The surface this binder covers is a largely helical face of a Rap1a immunity protein domain-containing protein from Hyphomicrobiales. Aromatic and aliphatic side chains mix there with small residues and a few charges. All structures and binding effects here are computed estimates, untested by experiment.

Target sequence: MCAVAPALIGMLASAPAQGRLDDTSDKRSGHGLVRACEAEQAAAASWCAAYLMGIADTLTAFGEGGHKGGLCGAAYQIEDLGETFLTWMRKHPQFLDLDMLAGASLALRERWPCR

Starting binder, a 79-residue minibinder: MLSYEEAVEETKKEGKEKPAGKVFVLIGFFENAPYFDISEEQAEELYEKAKKLIKKHNLEVLEELVDEAYEKALEKFNS

Here is the predicted structure of the unmutated complex.
């Protein structure tokens, strides 16, 4: 049994009222971000790159502030962000139905963890 | 007010994907605040950052989305 403890994410517990909806939910889900990143090939000007860089910048600030859930010790390039995200999502397909920030943040935190 | 998806499309059409992406990420953090264990103080700092990005890059189309998400995050801090 996958240890993806869906009940621990909180989004699964609250998502039934919101996350089951049509294309709108899909576009903000892991499916949507994966689709964007595969189509755009992590180009510097792509929306995929912009979104992942935004996550990386935010989590880096958290790590610098001592927050457990941040990124630490990272000097990342745009291509590293896209590859890290897509590789992680292929190994964790259960995150495809969650908010796109969930899988993306975990992928980056696993790559550049704070000790 | 545009929906989140309409705003993504509009900002892409205007060539503002990079600064808009940063704002959309902050919206996501507000909507998922309990998941990230961010403090109310951190959320306020992120809110100010989002407003500055909106002003700097003329992304007013995102302002109401940011405000709505932030207010919902504040409600979660009070629960």
């Amino acid at each position: 049994m996958c240890a993806v403890a869906p009940a621990l994410i909180g989004m699964l517990a609250s998502a039934p009222a919101q996350g089951r909806l049509d294309d709108t939910s899909d576009k903000r889900s892991g499916h949507g971000l994966v689709r964007a990143c595969e189509a755009e090939q992590a180009a510097a000007a792509s929306w995929c790159a912009a979104y992942l860089m935004g996550i990386a910048d935010t989590l880096t600030a958290f790590g610098e502030g001592g927050h457990k859930g941040g990124l630490c010790g990272a000097a990342y390039q745009i291509e590293d962000l896209g590859e890290t995200f897509l590789t992680w999502m292929r190994k964790h397909p259960q995150f495809l139905d969650l908010d796109m920030l969930a899988g993306a943040s975990l992928a980056l935190r696993e790559r550049w963890p704070c000790r | 007010m545009l929906s989140y998806e309409e705003a993504v499309e509009e900002t892409k059409k205007e060539g503002k994907e990079k600064p808009a992406g940063k704002v959309f990420v902050l919206i996501g953090f507000f909507e998922n605040a309990p998941y990230f264990d961010i403090s109310e103080e951190q959320a306020e700092e992120l809110y100010e950052k989002a407003k500055k990005l909106i002003k700097k890059h003329n992304l007013e189309v995102l302002e109401e989305l940011v405000d709505e998400a932030y207010e919902k995050a504040l409600e979660k801090f009070n629960s």

Initially, the binder's first helix lies against target R28, W47 and M100, and its second crosses the stretch from target Y51 to F62 and reaches L101. The following loop and third helix meet target F62 and H67. Each variant is built on and compared with the baseline, the best design so far.

The V25A variant has been compared with the starting design, and its predicted binding is better. In the binder's second helix, alanine keeps valine's contacts with target Y51, G54 and I55, while binder F29 now reaches I55 too. The smaller side chain probably lets the helix settle closer. V25A enters the baseline.

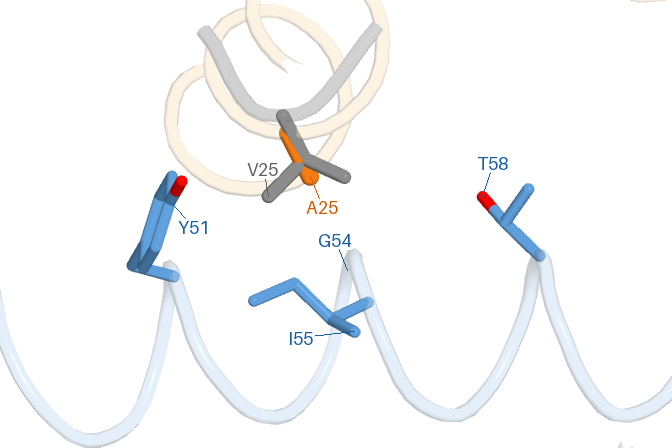
V25A beside target Y51, G54, I55 and T58, with the old side chain gray, the new one orange and the target's residues blue. The close-ups each come from a single predicted structure, whose polar contacts are dashed; the description keeps to bonds found in a majority of the models.

In the variant combining E31A and Q42S, modeled recognition of the target is far poorer. Binder E31, in the second helix, forms a salt bridge with target R28, and Q42, in the third, grazes target F62 and H67. Neither replacement holds a contact, the binder shifts, and its L46 leaves target T58. Losing the salt bridge is a plausible cause, though the substitutions are not separated. Both are discarded.

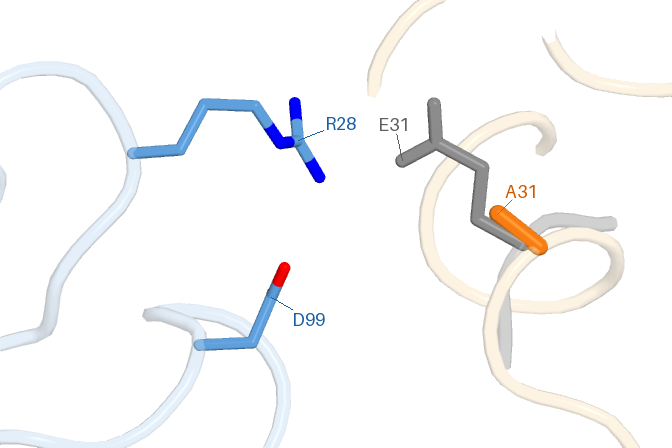
E31A with target R28 and D99.

Bearing V8A and E17D, the binder is expected to bind less strongly. Its first-helix V8 rests on target W47, which alanine no longer reaches. In the second helix, E17 brushes target A45 and A50, and aspartate brushes only A50. Uncovering the tryptophan may be the greater cost, but either change could contribute, and neither is kept.

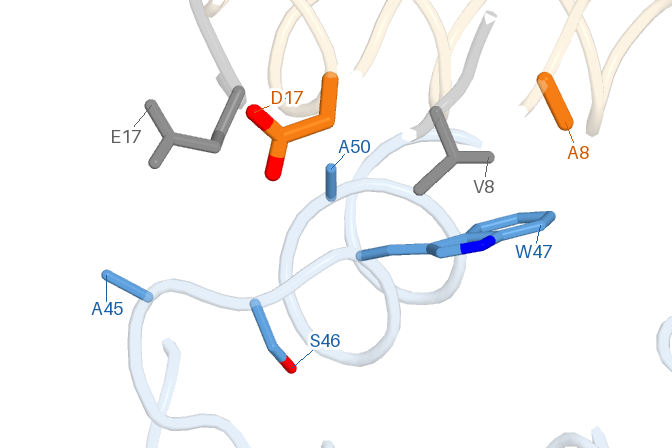
V8A and E17D with target A45, S46, W47 and A50.

The F36L variant has been weighed against the baseline, and its computed binding is about equivalent. At the end of the binder's second helix, phenylalanine touches target L101 and S105, whereas leucine retains only L101. A smaller hydrophobic side chain seems adequate here, but with no gain, F36 stays.

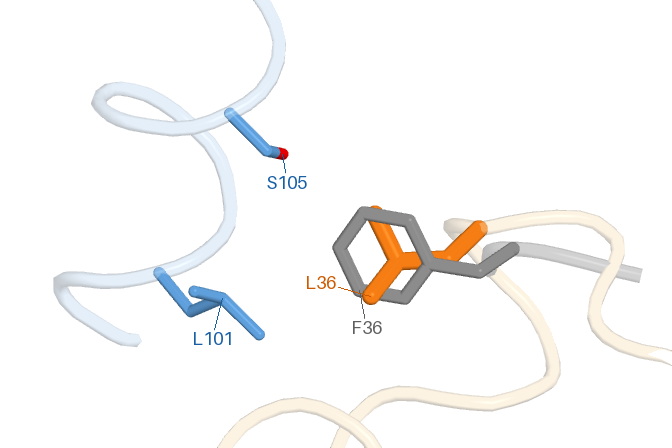
F36L with target L101 and S105.

In the E5W variant, predicted recognition is essentially intact. The first-helix glutamate lies against target K27. Tryptophan spreads over target D26, W47 and M100 and hydrogen-bonds to the K27 backbone, while binder K12 gains a salt bridge with target E40. These added contacts bring no clear benefit, and the baseline is unchanged.

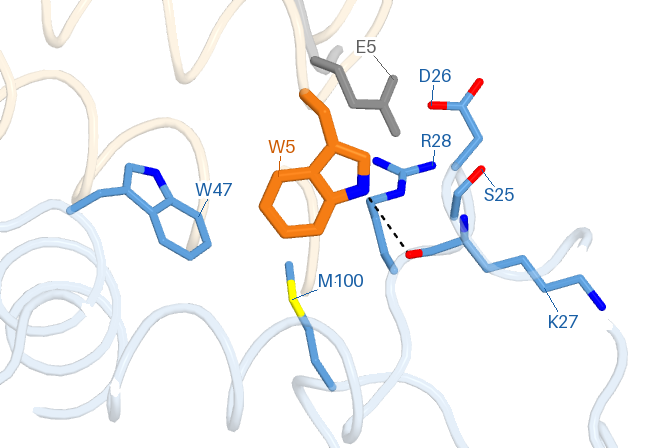
E5W among target S25, D26, K27, R28, W47 and M100.

With K22H, the binder is modeled to bind with much the same strength. In this baseline its second-helix lysine rests on target G54, and histidine touches both G54 and D57. The position apparently does not need lysine in particular, but the substitution is not adopted.

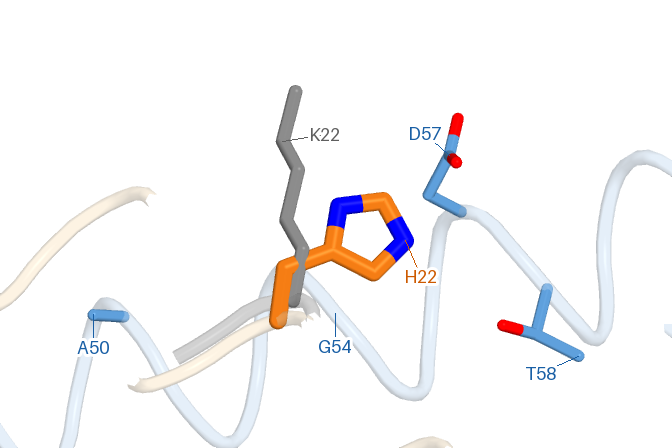
K22H with target A50, G54, D57 and T58.

The variant with K22L and I38R has been set against the baseline, and its predicted binding is far worse. Binder K22 normally meets target G54, and I38, in the loop after the second helix, meets target F62. The variant has no reliable placement, so its contacts cannot be read. Putting a charge against F62 may be unfavorable, but leucine at 22 cannot be cleared of blame. Both are dropped.

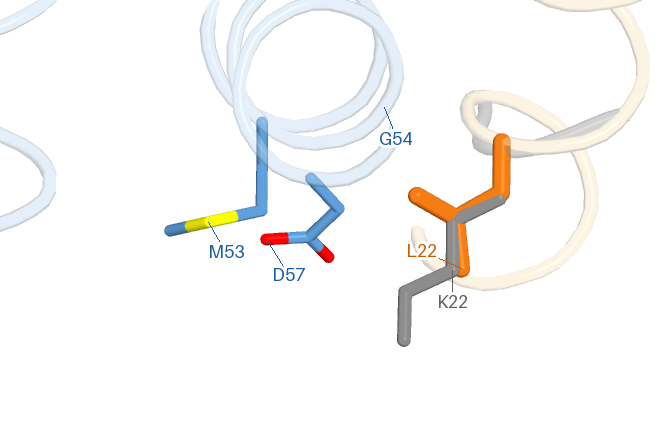
K22L near target M53, G54 and D57, with the variant laid onto the earlier design's pose.

In the F29Q variant, computed recognition is far poorer. From the binder's second helix, F29 sits among target I55, T58, L59, F62 and L101. With glutamine, no dependable bound arrangement emerges. A polar amide is presumably a poor substitute for a ring in this mostly hydrophobic pocket, and F29 is retained.

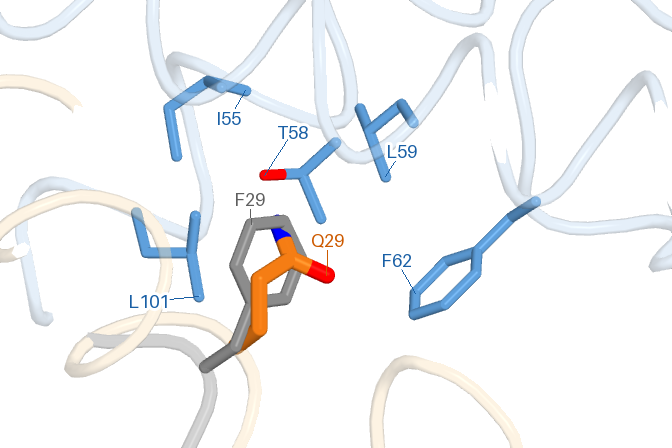
F29Q with target I55, T58, L59, F62 and L101.

Carrying K22P and E31D, the binder is expected to bind about as strongly as before. Proline keeps the contact with target G54, despite usually suiting helices poorly. Aspartate preserves the salt bridge to target R28, adds one to R20, and no longer lies close to the like charge of target D99. Either acid seems workable at binder position 31, although the two changes could offset each other. The baseline stands.

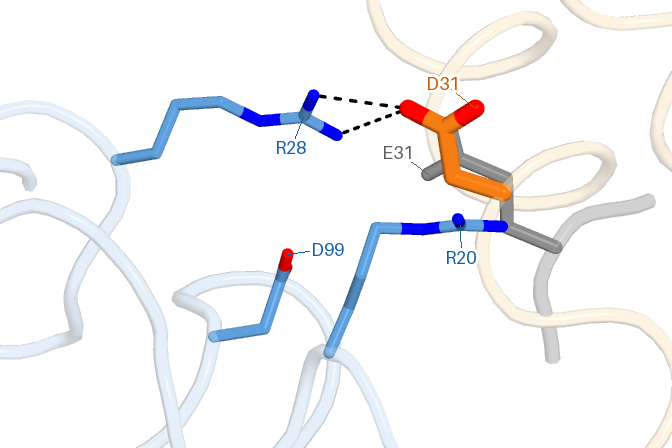
E31D with target R20, R28 and D99.

The A25F variant has been compared with the baseline, and its modeled binding is far worse. The ring keeps alanine's contacts and extends to target T58 and L101, but binder F24 loses target Y51, and binder F29 loses I55 and T58. Bulk here appears to crowd out the neighbors, which fits alanine's advantage over valine. A25 stays.

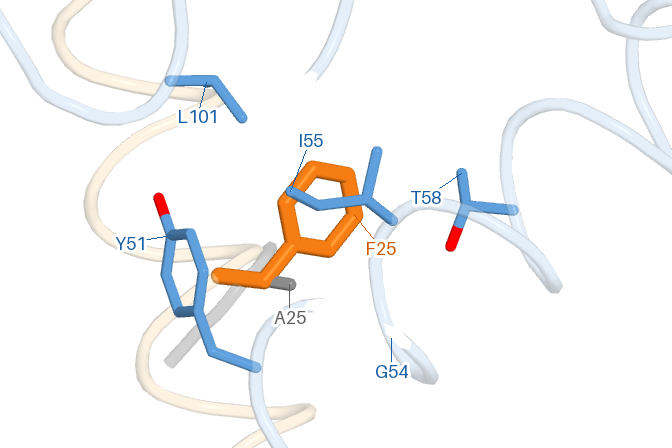
A25F with target Y51, G54, I55, T58 and L101.

In the variant combining V8K and K76E, predicted recognition is better. Lysine at binder position 8 still lies on target W47, and binder K18 gains a contact with target A50. Position 76, in the fourth helix, makes no lasting target contact before or after. Lysine's long carbon chain and positive charge can both suit a tryptophan ring, but an indirect effect of K76E is also possible. Both join the baseline.

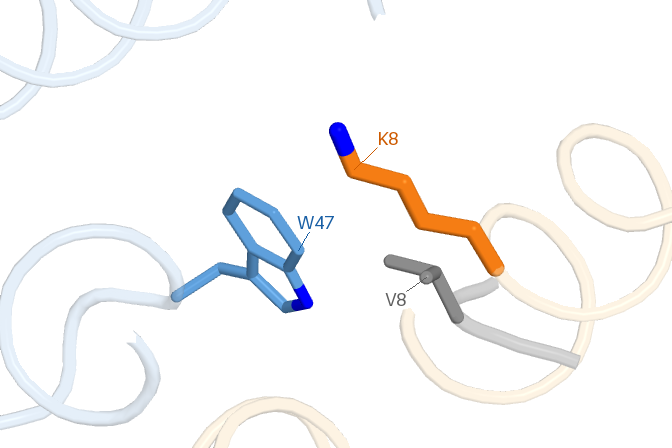
V8K beside target W47.

Bearing I38L, the binder is expected to bind more strongly. This loop residue contacts target F62 in either form, while binder F36 now reaches target L59 and binder K12 pairs with target E40. Moving the side chain's branch away from the backbone may let the loop sit more comfortably. I38L is carried forward.

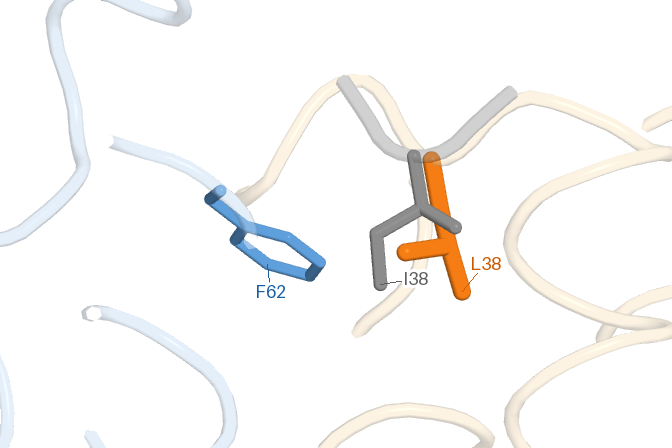
I38L beside target F62.

The F36H variant has been weighed against the baseline, and its computed binding is worse. Histidine keeps target L101 and hydrogen-bonds to S105, but gives up L59. Binder N32 and Q42 gain contacts with target D99 and H67, respectively, while the binder's K12–E40, E17–W47 and K18–A50 contacts with the target disappear. Since leucine was tolerated earlier, position 36 probably values hydrophobicity over a ring or a hydrogen bond. F36 remains.

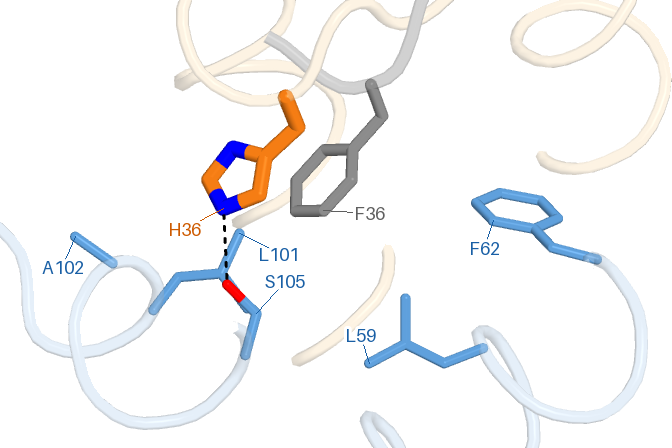
F36H with target L59, F62, L101, A102 and S105.

In the K18E variant, modeled recognition is about the same. Either side chain reaches target A50 from the binder's second helix, suggesting that charge matters little there. Binder Q42 gains target H67, and the bridge from binder K12 to target E40 is lost without a net penalty, so that bridge may be dispensable. The baseline keeps K18.

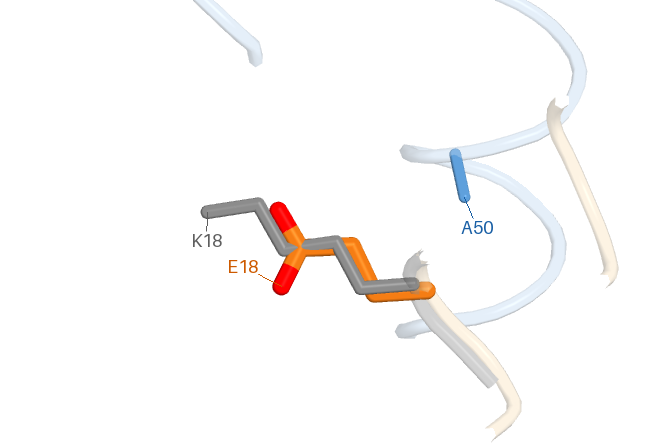
K18E beside target A50.

With F29L, the binder is predicted to bind less strongly. Leucine holds target I55, T58 and L101 but falls short of L59 and F62. New contacts from binder N32 and Y35 to target L21, and from binder L46 to target F62, do not compensate. Leucine probably supplies the hydrophobicity that glutamine lacked without filling the pocket as phenylalanine does. It is not adopted.

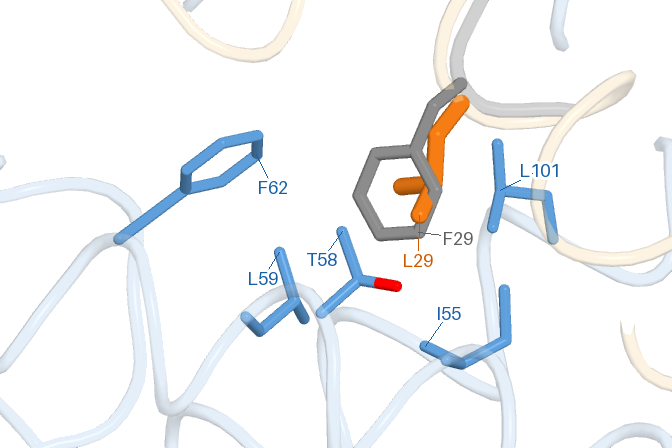
F29L with target I55, T58, L59, F62 and L101.

The variant with E31F and Y35F has been set against the baseline, and its predicted binding is worse. Binder F31 leans on target R28 but cannot form a salt bridge. In the same helix, Y35 only skims target A102, S105, L106 and R109, whereas F35 settles on A102 and L106. Binder N32 trades target L101 for D99. The result again suggests a preference for an acid at 31, although that position is never changed alone. Neither substitution is kept.

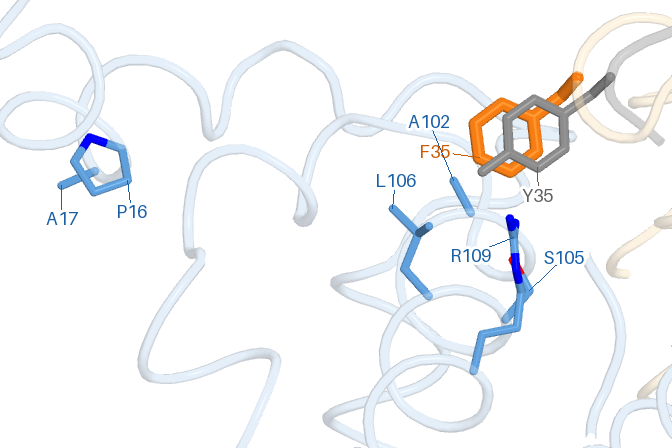
Y35F with target P16, A17, A102, S105, L106 and R109.

The best design overall carries V8K, V25A, I38L and K76E, and is predicted to bind far better than the starting one, with a confidently modeled interface.

Final sequence: MLSYEEAKEETKKEGKEKPAGKVFALIGFFENAPYFDLSEEQAEELYEKAKKLIKKHNLEVLEELVDEAYEKALEEFNS

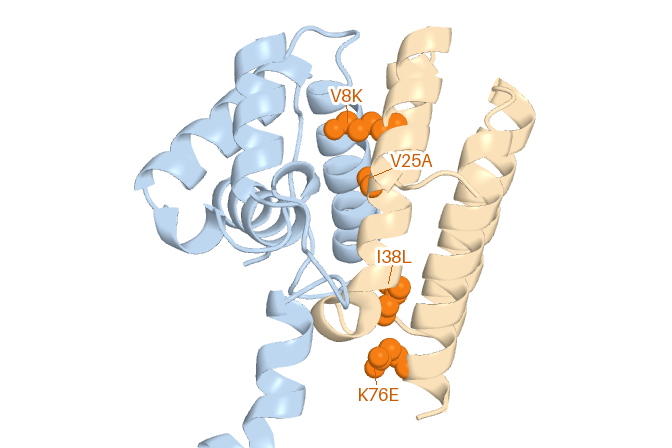
The whole final complex, with the target pale blue, the binder pale orange and the side chains that differ from the start as orange spheres.

For this target, the predictions favor a closely fitted hydrophobic center. Binder position 29 does best with phenylalanine in the pocket of target I55, T58, L59, F62 and L101, and position 25 with a small alanine against target Y51 and G54. Position 36 needs a hydrophobic side chain beside target L101, and position 38 prefers leucine to isoleucine against target F62. Paired substitutions suggest, less firmly, keeping an acid at 31 for target R28 and a side chain at 8 long enough to cover target W47. Binder positions 5, 18 and 22 accept some variation. The predictions argue against bulk at 25, a smaller or polar residue at 29, histidine at 36 and possibly a charge at 38, and against gaining contacts at the expense of the central packing.